Target, a bacterial four helix bundle protein: MKDHKELDVWKNSIDLVTEIYRLSASFPREEVYGLTGQMRRAAVSIPSNIAEGAARNTSKEFVQFLFIALGSAAELETQLIIAERLGFGDNHTETAHRVLAIKQMLNGLIRHYRTKGNANV

Starting binder: QSILESILESLEGTSRLISYSEDLMEEVANDDDDDDDDDDEIYAKLEKTHKNLTELYEILKELAAEQ

Predicted starting complex, target first:
């Protein structure tokens, strides 16, 4: 349907993934399969689901994948709060703002394509 | 923005996402499209998302209570 590489949310989510890998690289080694692994998986899931949704044929399907990406962003947001409480990593305020910006972009796209999809109903 | 404010905003946002996931799951379950393989995979992803959001909500409640 649309090339996901043209979407600002996809570009910003790729930048977020690189930041999560950088931030979590300082986490204790014991967390490799714990918080580190969980945060990296949640972060990667965001651009992956955006891309999968953009490859679908309908706005309805795009919205479903955008919502799945939004769920991964909420998971990552919670994991960032946990990391901050545990004293892991750095740059927590800026990273949290990046996640919030992505959530806002996803919500905007969801609202936009739900309106467009209703035009087909 | 304080940690408590962040937790409370996340609770509110997660609660809305839980409700939306339930709506999307119902929409997918009621779709009579002939391509059932894609619907089953999408439903499973939505169901996993709903479960994760519910667990996140409980974690956030506990974090808020510790303030």
């Amino acid at each position: 349907m649309k090339d996901h590489k043209e979407l600002d949310v996809w570009k910003n989510s790729i930048d977020l993934v690189t930041e999560i890998y950088r931030l979590s690289a300082s986490f204790p080694r014991e967390e490799v399969y714990g918080l580190t692994g969980q945060m990296r998986r949640a972060a990667v899931s965001i651009p992956s689901n955006i891309a999968e949704g953009a490859a679908r044929n309908t706005s309805k399907e795009f919205v479903q994948f955008l919502f799945i990406a939004l769920g991964s962003a909420a998971e990552l947001e919670t994991q960032l709060i946990i990391a901050e409480r545990l004293g892991f990593g750095d740059n927590h305020t800026e990273t949290a703002h990046r996640v919030l910006a992505i959530k806002q972009m996803l919500n905007g796209l969801i609202r936009h394509y739900r309106t467009k999809g209703n035009a087909n109903v | 923005q304080s940690i408590l404010e962040s937790i409370l905003e996340s609770l509110e946002g997660t609660s809305r996402l839980i409700s939306y996931s339930e709506d999307l799951m119902e929409e997918v379950a009621n779709d009579d499209d002939d391509d059932d393989d894609d619907d089953d995979e999408i439903y499973a992803k939505l169901e996993k998302t709903h479960k994760n959001l519910t667990e996140l909500y409980e974690i956030l409640k506990e974090l808020a209570a510790e303030q």

The site was a mostly helical face of the target, with F67, I68, L70 and I81 providing nonpolar surface and R56, K60, E61, E84, R85 and R114 supplying charges. The binder laid two helices, joined by an acidic loop, against it. Every structure and outcome here comes from computation rather than measurement. Each round modified the best design so far, called the parent sequence.

Round 1 made L17D and Y20E in the binder's first helix. L17 had rested on the target's F67 and L70, while Y20 had touched F67, I110 and R114 and hydrogen bonded to that arginine. Predicted affinity fell sharply, and the variant could not be placed reliably on the target. Two carboxylates on one nonpolar patch probably cost too much in lost packing and hydration, though they need not have been equally responsible.

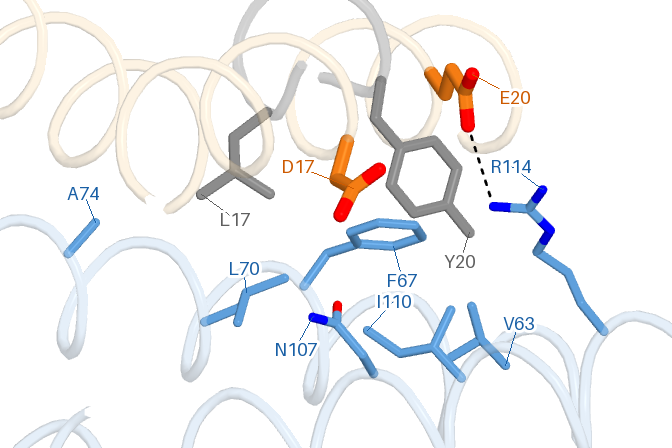
L17D and Y20E near the target's F67, L70, I110 and R114, with old side chains in gray, new ones in orange and target residues in blue. Here and below, any dashes link polar atoms that lie close in one sampled model; the text counts only contacts that most of the models share.

Round 2 combined D31Q in the loop with L53E in the second helix. D31 had formed a salt bridge with the target's K60, and L53 had only grazed its F67, G71 and A74. The pair was predicted to be strongly deleterious, leaving no dependable model of the complex. Losing the ion pair or putting a charge beside nonpolar surface could each have been the cause.

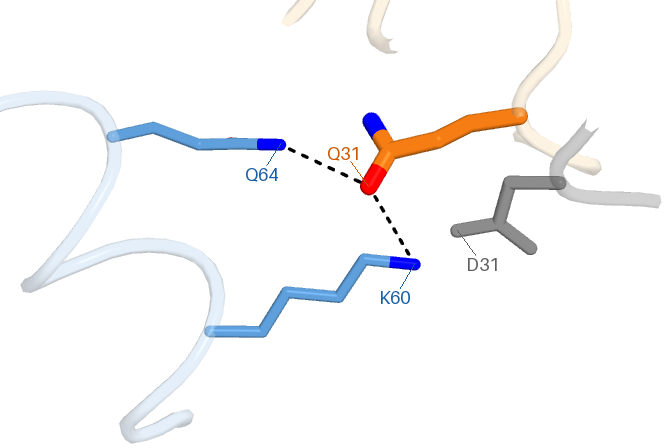
D31Q with the target's K60 and Q64.

In round 3 the substitutions were E27I and L46Y. The binder's E27 had no consistent partner, whereas L46 lay against the target's F67 and I68. This variant was predicted to bind much more weakly. Its placement was uncertain, but tyrosine may have been too bulky for the leucine's space.

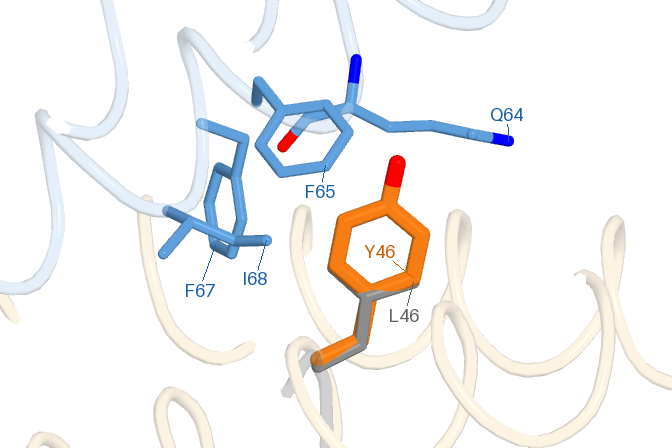
L46Y superimposed on the parent's pose, beside the target's Q64, F65, F67 and I68.

Round 4 tried I42H, at a residue packed against the target's Q64 and F65, with L53V, at the leucine that skimmed F67. Together they were expected to hurt badly, and no convincing binding mode emerged. Histidine is flatter and more polar than isoleucine, and valine suits a helix less well than leucine, so either could have contributed.

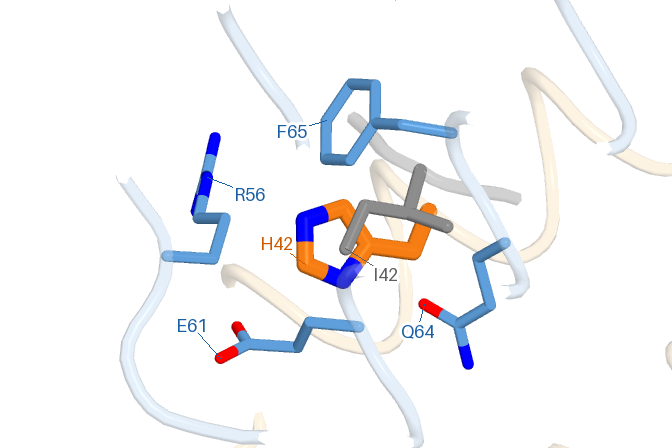
I42H among the target's R56, E61, Q64 and F65.

Round 5 changed the binder neighbors K45E and L46F. K45 had paired with the target's E52 and leaned on I68, which L46 also touched along with F67. Predicted affinity dropped steeply, with no trustworthy arrangement to inspect. The charge reversal presumably turned attraction to E52 into repulsion, and an aromatic ring at 46 may again have crowded the interface.

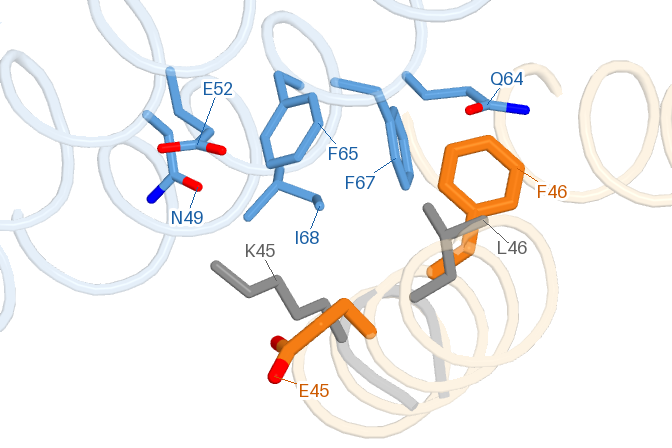
K45E and L46F near the target's E52, F65, F67 and I68.

For round 6, I7M altered the binder's contact with the target's I81, and T49F its contact with F67. The combination was predicted to be highly deleterious, and the docking became unreliable. Phenylalanine may not have fitted where a small threonine sat, while flexible methionine may have packed less well than isoleucine.

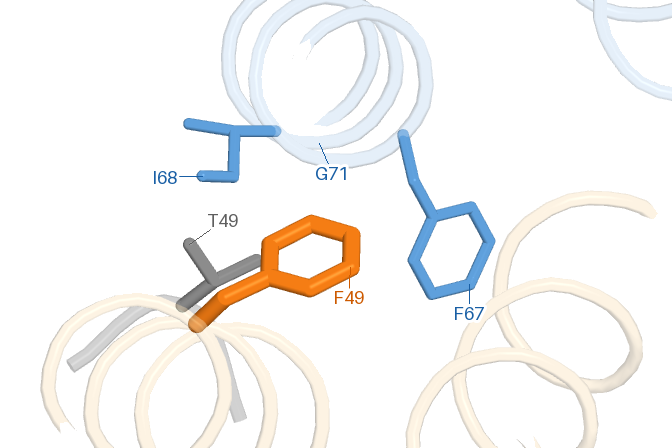
T49F beside the target's F67, I68 and G71.

Round 7 paired K45D with L56T, replacing the lysine that bridged to the target's E52 and a leucine that covered its A74, E75 and T78. The variant was predicted to bind more weakly, and its position on the target was unresolved. Another acid facing E52 was a plausible cause, although the threonine's share could not be separated.

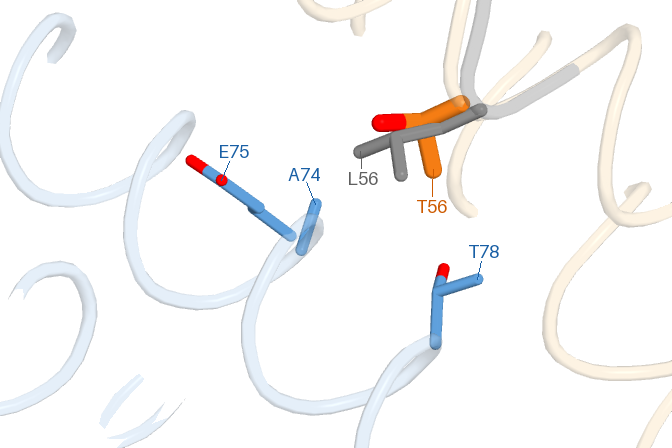
L56T against the target's A74, E75 and T78.

Round 8 brought I7W and K45N, at the binder residues touching the target's I81 and its E52 and I68, respectively. These were expected to hurt considerably, and no credible complex formed in the prediction. Tryptophan may have been oversized, and asparagine offered neither lysine's charge nor its long aliphatic stem.

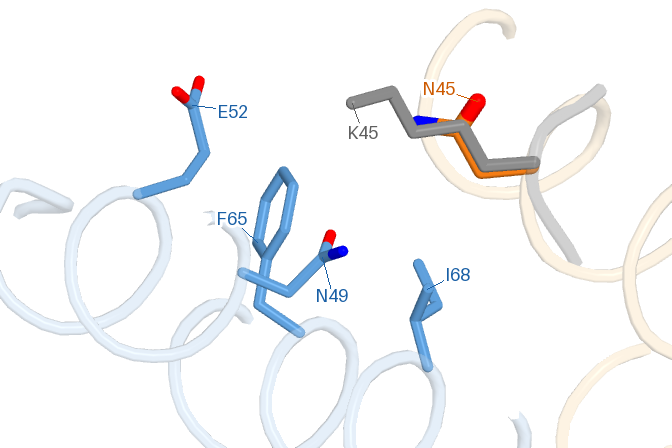
K45N with the target's N49, E52, F65 and I68.

Round 9 introduced D38K and E66Q. The binder's D38 had made a salt bridge with the target's R56 but sat near the similarly charged E61, and E66 had paired with the target's R85. Predicted affinity rose, and both substitutions entered the parent sequence. K38 now bridged to E61 while lying near R56, and Q66 held R85 through a hydrogen bond. The binder's L53 gained packing on F67 as L46 lost it. Since position 38 merely traded one attraction and repulsion for another, the contacts did not fully explain the gain. Reducing the binder's large negative charge may have mattered.

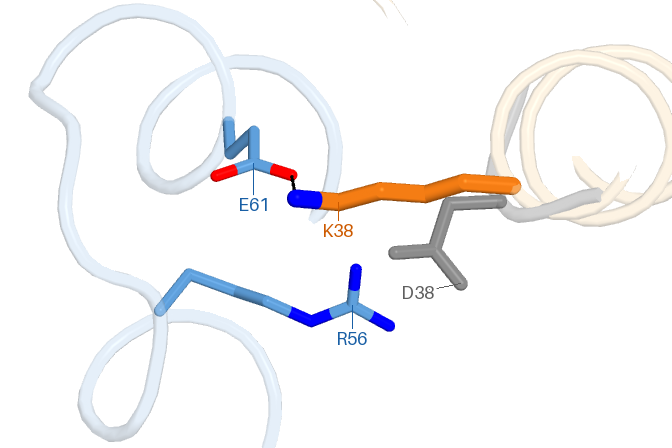
D38K with the target's R56 and E61.

Round 10 tested V28A, where the binder only brushed the target's Q64, and L60M, where it packed on T78. The pair was predicted to be deleterious. A28 still brushed Q64, and M60 reached both T78 and I81, but the binder's L46 lost its contact with I68. The longer methionine may have shifted the second helix at the expense of packing elsewhere.

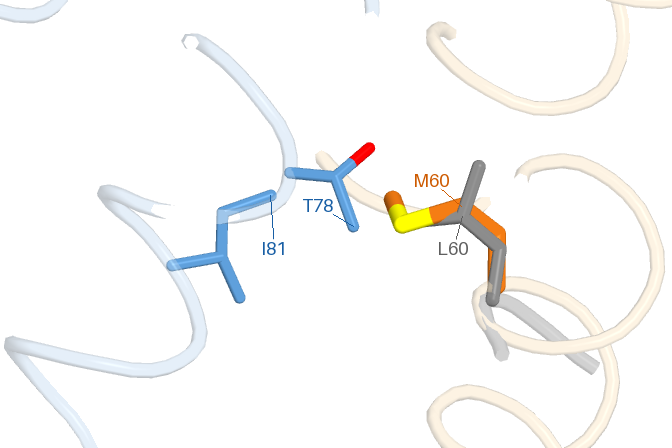
L60M beside the target's T78 and I81.

Round 11 made S21A, at a serine lying on the target's F67, and L56D, at the leucine over its A74, E75 and T78. This design was predicted to bind much more tightly and became the parent sequence. A21 stayed on F67, while D56 retained only T78. Elsewhere in the binder, L46 regained F67 and I59 picked up I82, as T49 and L53 lost their packing on F67. Alanine favors helices and suits an aromatic neighbor, which could explain the gain. The aspartate's own contacts offered no obvious benefit, though it may have let the helix settle differently.

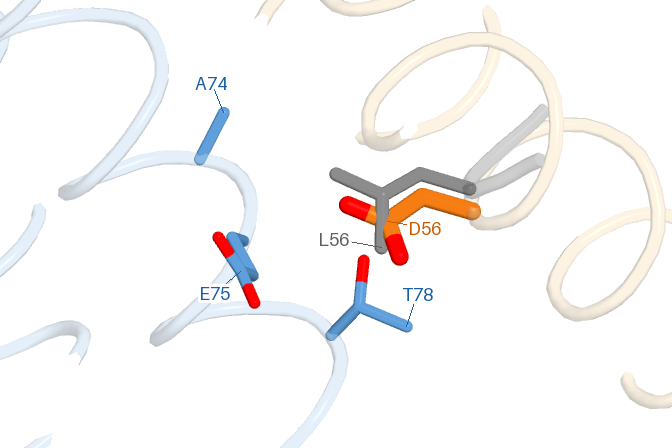
L56D near the target's A74, E75 and T78.

In round 12 the binder received K38E and L53Y. In this parent K38 lay near the target's positive R56, and L53 was in slight contact with F67, G71 and A74. Predicted affinity fell a long way, and the binding geometry was no longer dependable. The acid may have undone an earlier charge advantage, and tyrosine may have lacked room against the target helix.

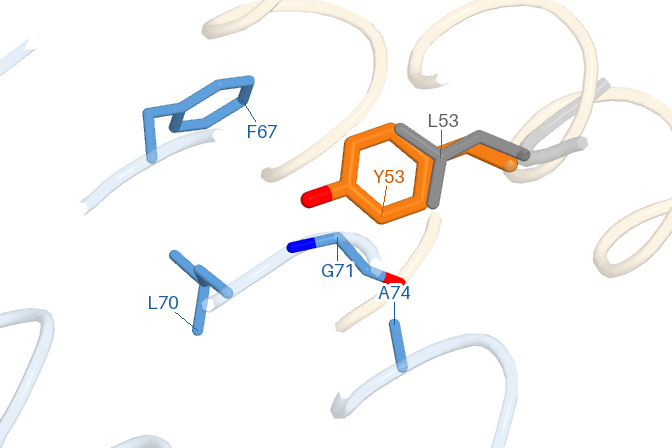
L53Y facing the target's F67, L70, G71 and A74.

Round 13 combined I3L and S10A in the first helix. By then I3 had no stable target contact, and S10 only just reached the target's E77 and I81. The substitutions were predicted to be beneficial and were carried forward. L3 packed against E84 and R85, and A10 against E77. Both new residues favor helices more than the old ones, so a steadier helix resting on the nonpolar stems of these charged side chains was a reasonable explanation.

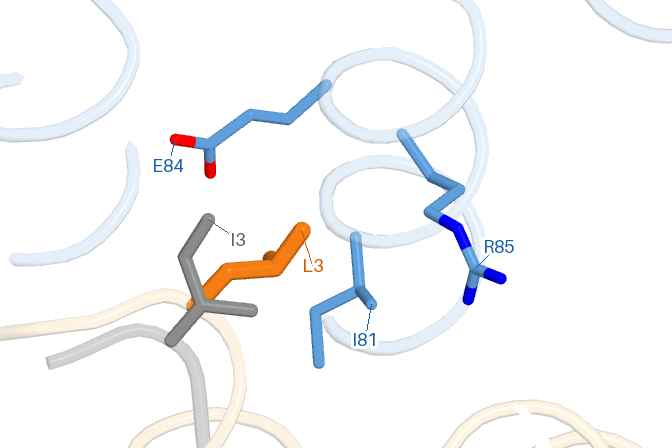
I3L with the target's I81, E84 and R85.

Round 14 joined K38E to L46M. K38 had been bridging to the target's E61 close to R56, and L46 had packed on F67 and I68. The changes were expected to hurt. E38 found no lasting partner, and M46 touched Q64 and I68 but not F67. Losing both a salt bridge and a contact with the aromatic ring probably accounted for the decline.

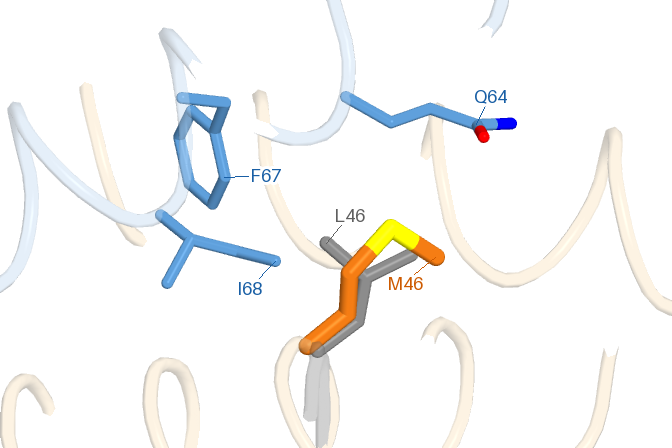
L46M next to the target's Q64, F67 and I68.

Round 15 used I7L and L60P, at binder residues resting on the target's I81 and T78, respectively. The variant was predicted to bind far more weakly and had no well-defined placement. Proline was the likelier cause, since it cannot donate a backbone hydrogen bond and tends to break helices.

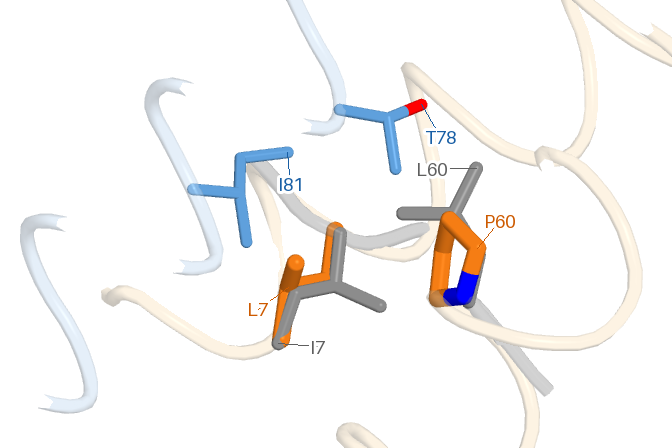
I7L and L60P overlaid on the parent's pose, with the target's T78 and I81.

Round 16 made I7Y and L17I, changing the residue on the target's I81 and the one on its F67 and L70. Predicted affinity fell. Both positions kept those contacts, and Y7 added a hydrogen bond to R85. The binder's N52 and L53 also gained contacts with E75 and A74, but L3 lost E84 and R85, and A10 lost E77. The larger tyrosine may have propped that end of the helix away from the target.

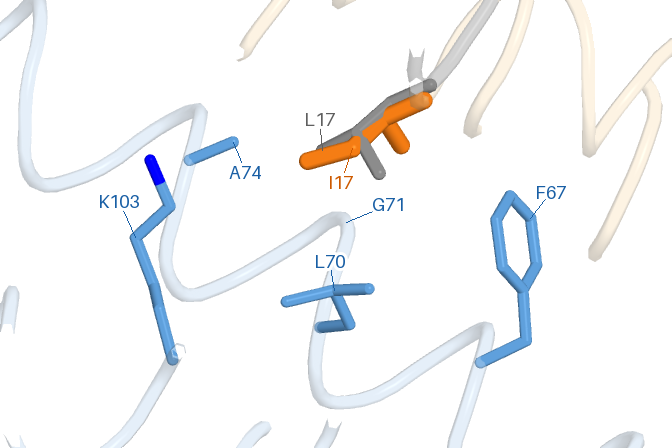
L17I against the target's F67, L70 and A74.

Round 17 paired Y20D with T49Q. Y20 had packed on the target's F67, I110 and R114 and hydrogen bonded to R114, while T49 had only lightly touched F67, I68 and G71. The result was predicted to be neutral, and the parent sequence was kept. D20 retained only F67, but Q49 packed on I68 and G71 and hydrogen bonded to the I68 backbone. The binder's L24 and N52 also gained contacts with Q64 and E75. Gains may have offset losses, or the tyrosine may have mattered less than its contacts implied. Tolerance of an acid here suggested that L17D was the larger problem in round 1.

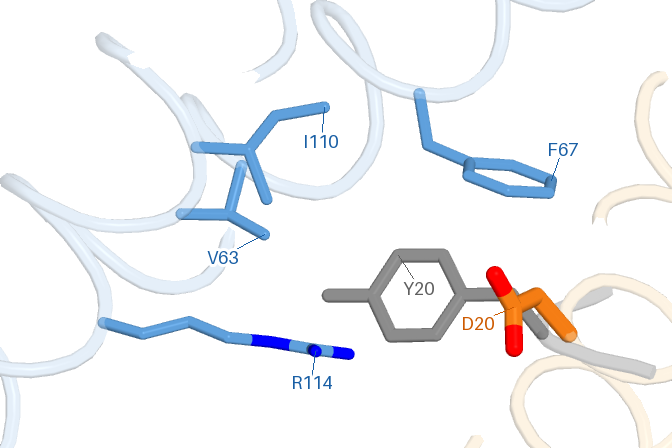
Y20D near the target's V63, F67, I110 and R114.

The best design overall came from round 13 and carried I3L, S10A, S21A, D38K, L56D and E66Q. It had a confidently modelled interface and was predicted to bind much more tightly than the starting binder.

Final sequence: QSLLESILEALEGTSRLISYAEDLMEEVANDDDDDDDKDDEIYAKLEKTHKNLTEDYEILKELAAQQ

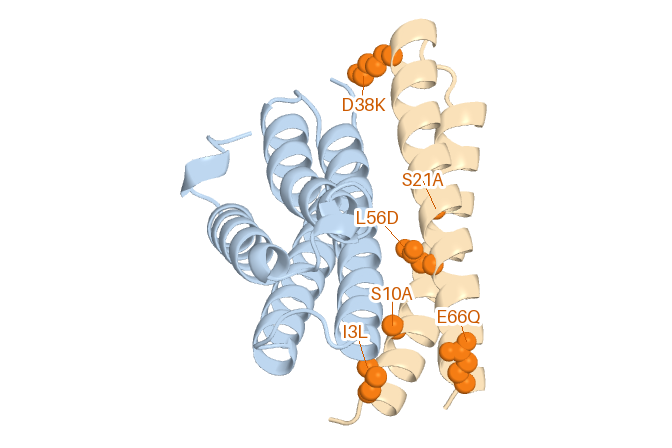
The whole final complex, with the target in pale blue, the binder in pale orange and side chains that differ from the start as orange spheres.

For this target, the predictions favored covering F67 and its neighbors with modest nonpolar side chains: the binder's L17, A21, L24, I42 and L46. Y20 joined that patch but appeared replaceable. Farther along, they favored L3, I7 and A10 against the target's E77 to R85 stretch, and I59 and L60 against its I82 and T78. Among polar positions, the preferred design had D31 for the target's K60, K38 for its E61 and Q66 for its R85, along with K45 lying over F65 and I68 and the shorter D56 on T78.

The predictions disfavored variants with acids at binder positions 17, 38 or 45, aromatics at 7, 46, 49 or 53, or proline in the second helix. Every variant that replaced I7, K45, L46 or L53 fared worse. Because substitutions always came in pairs, these preferences remained inferences about individual residues.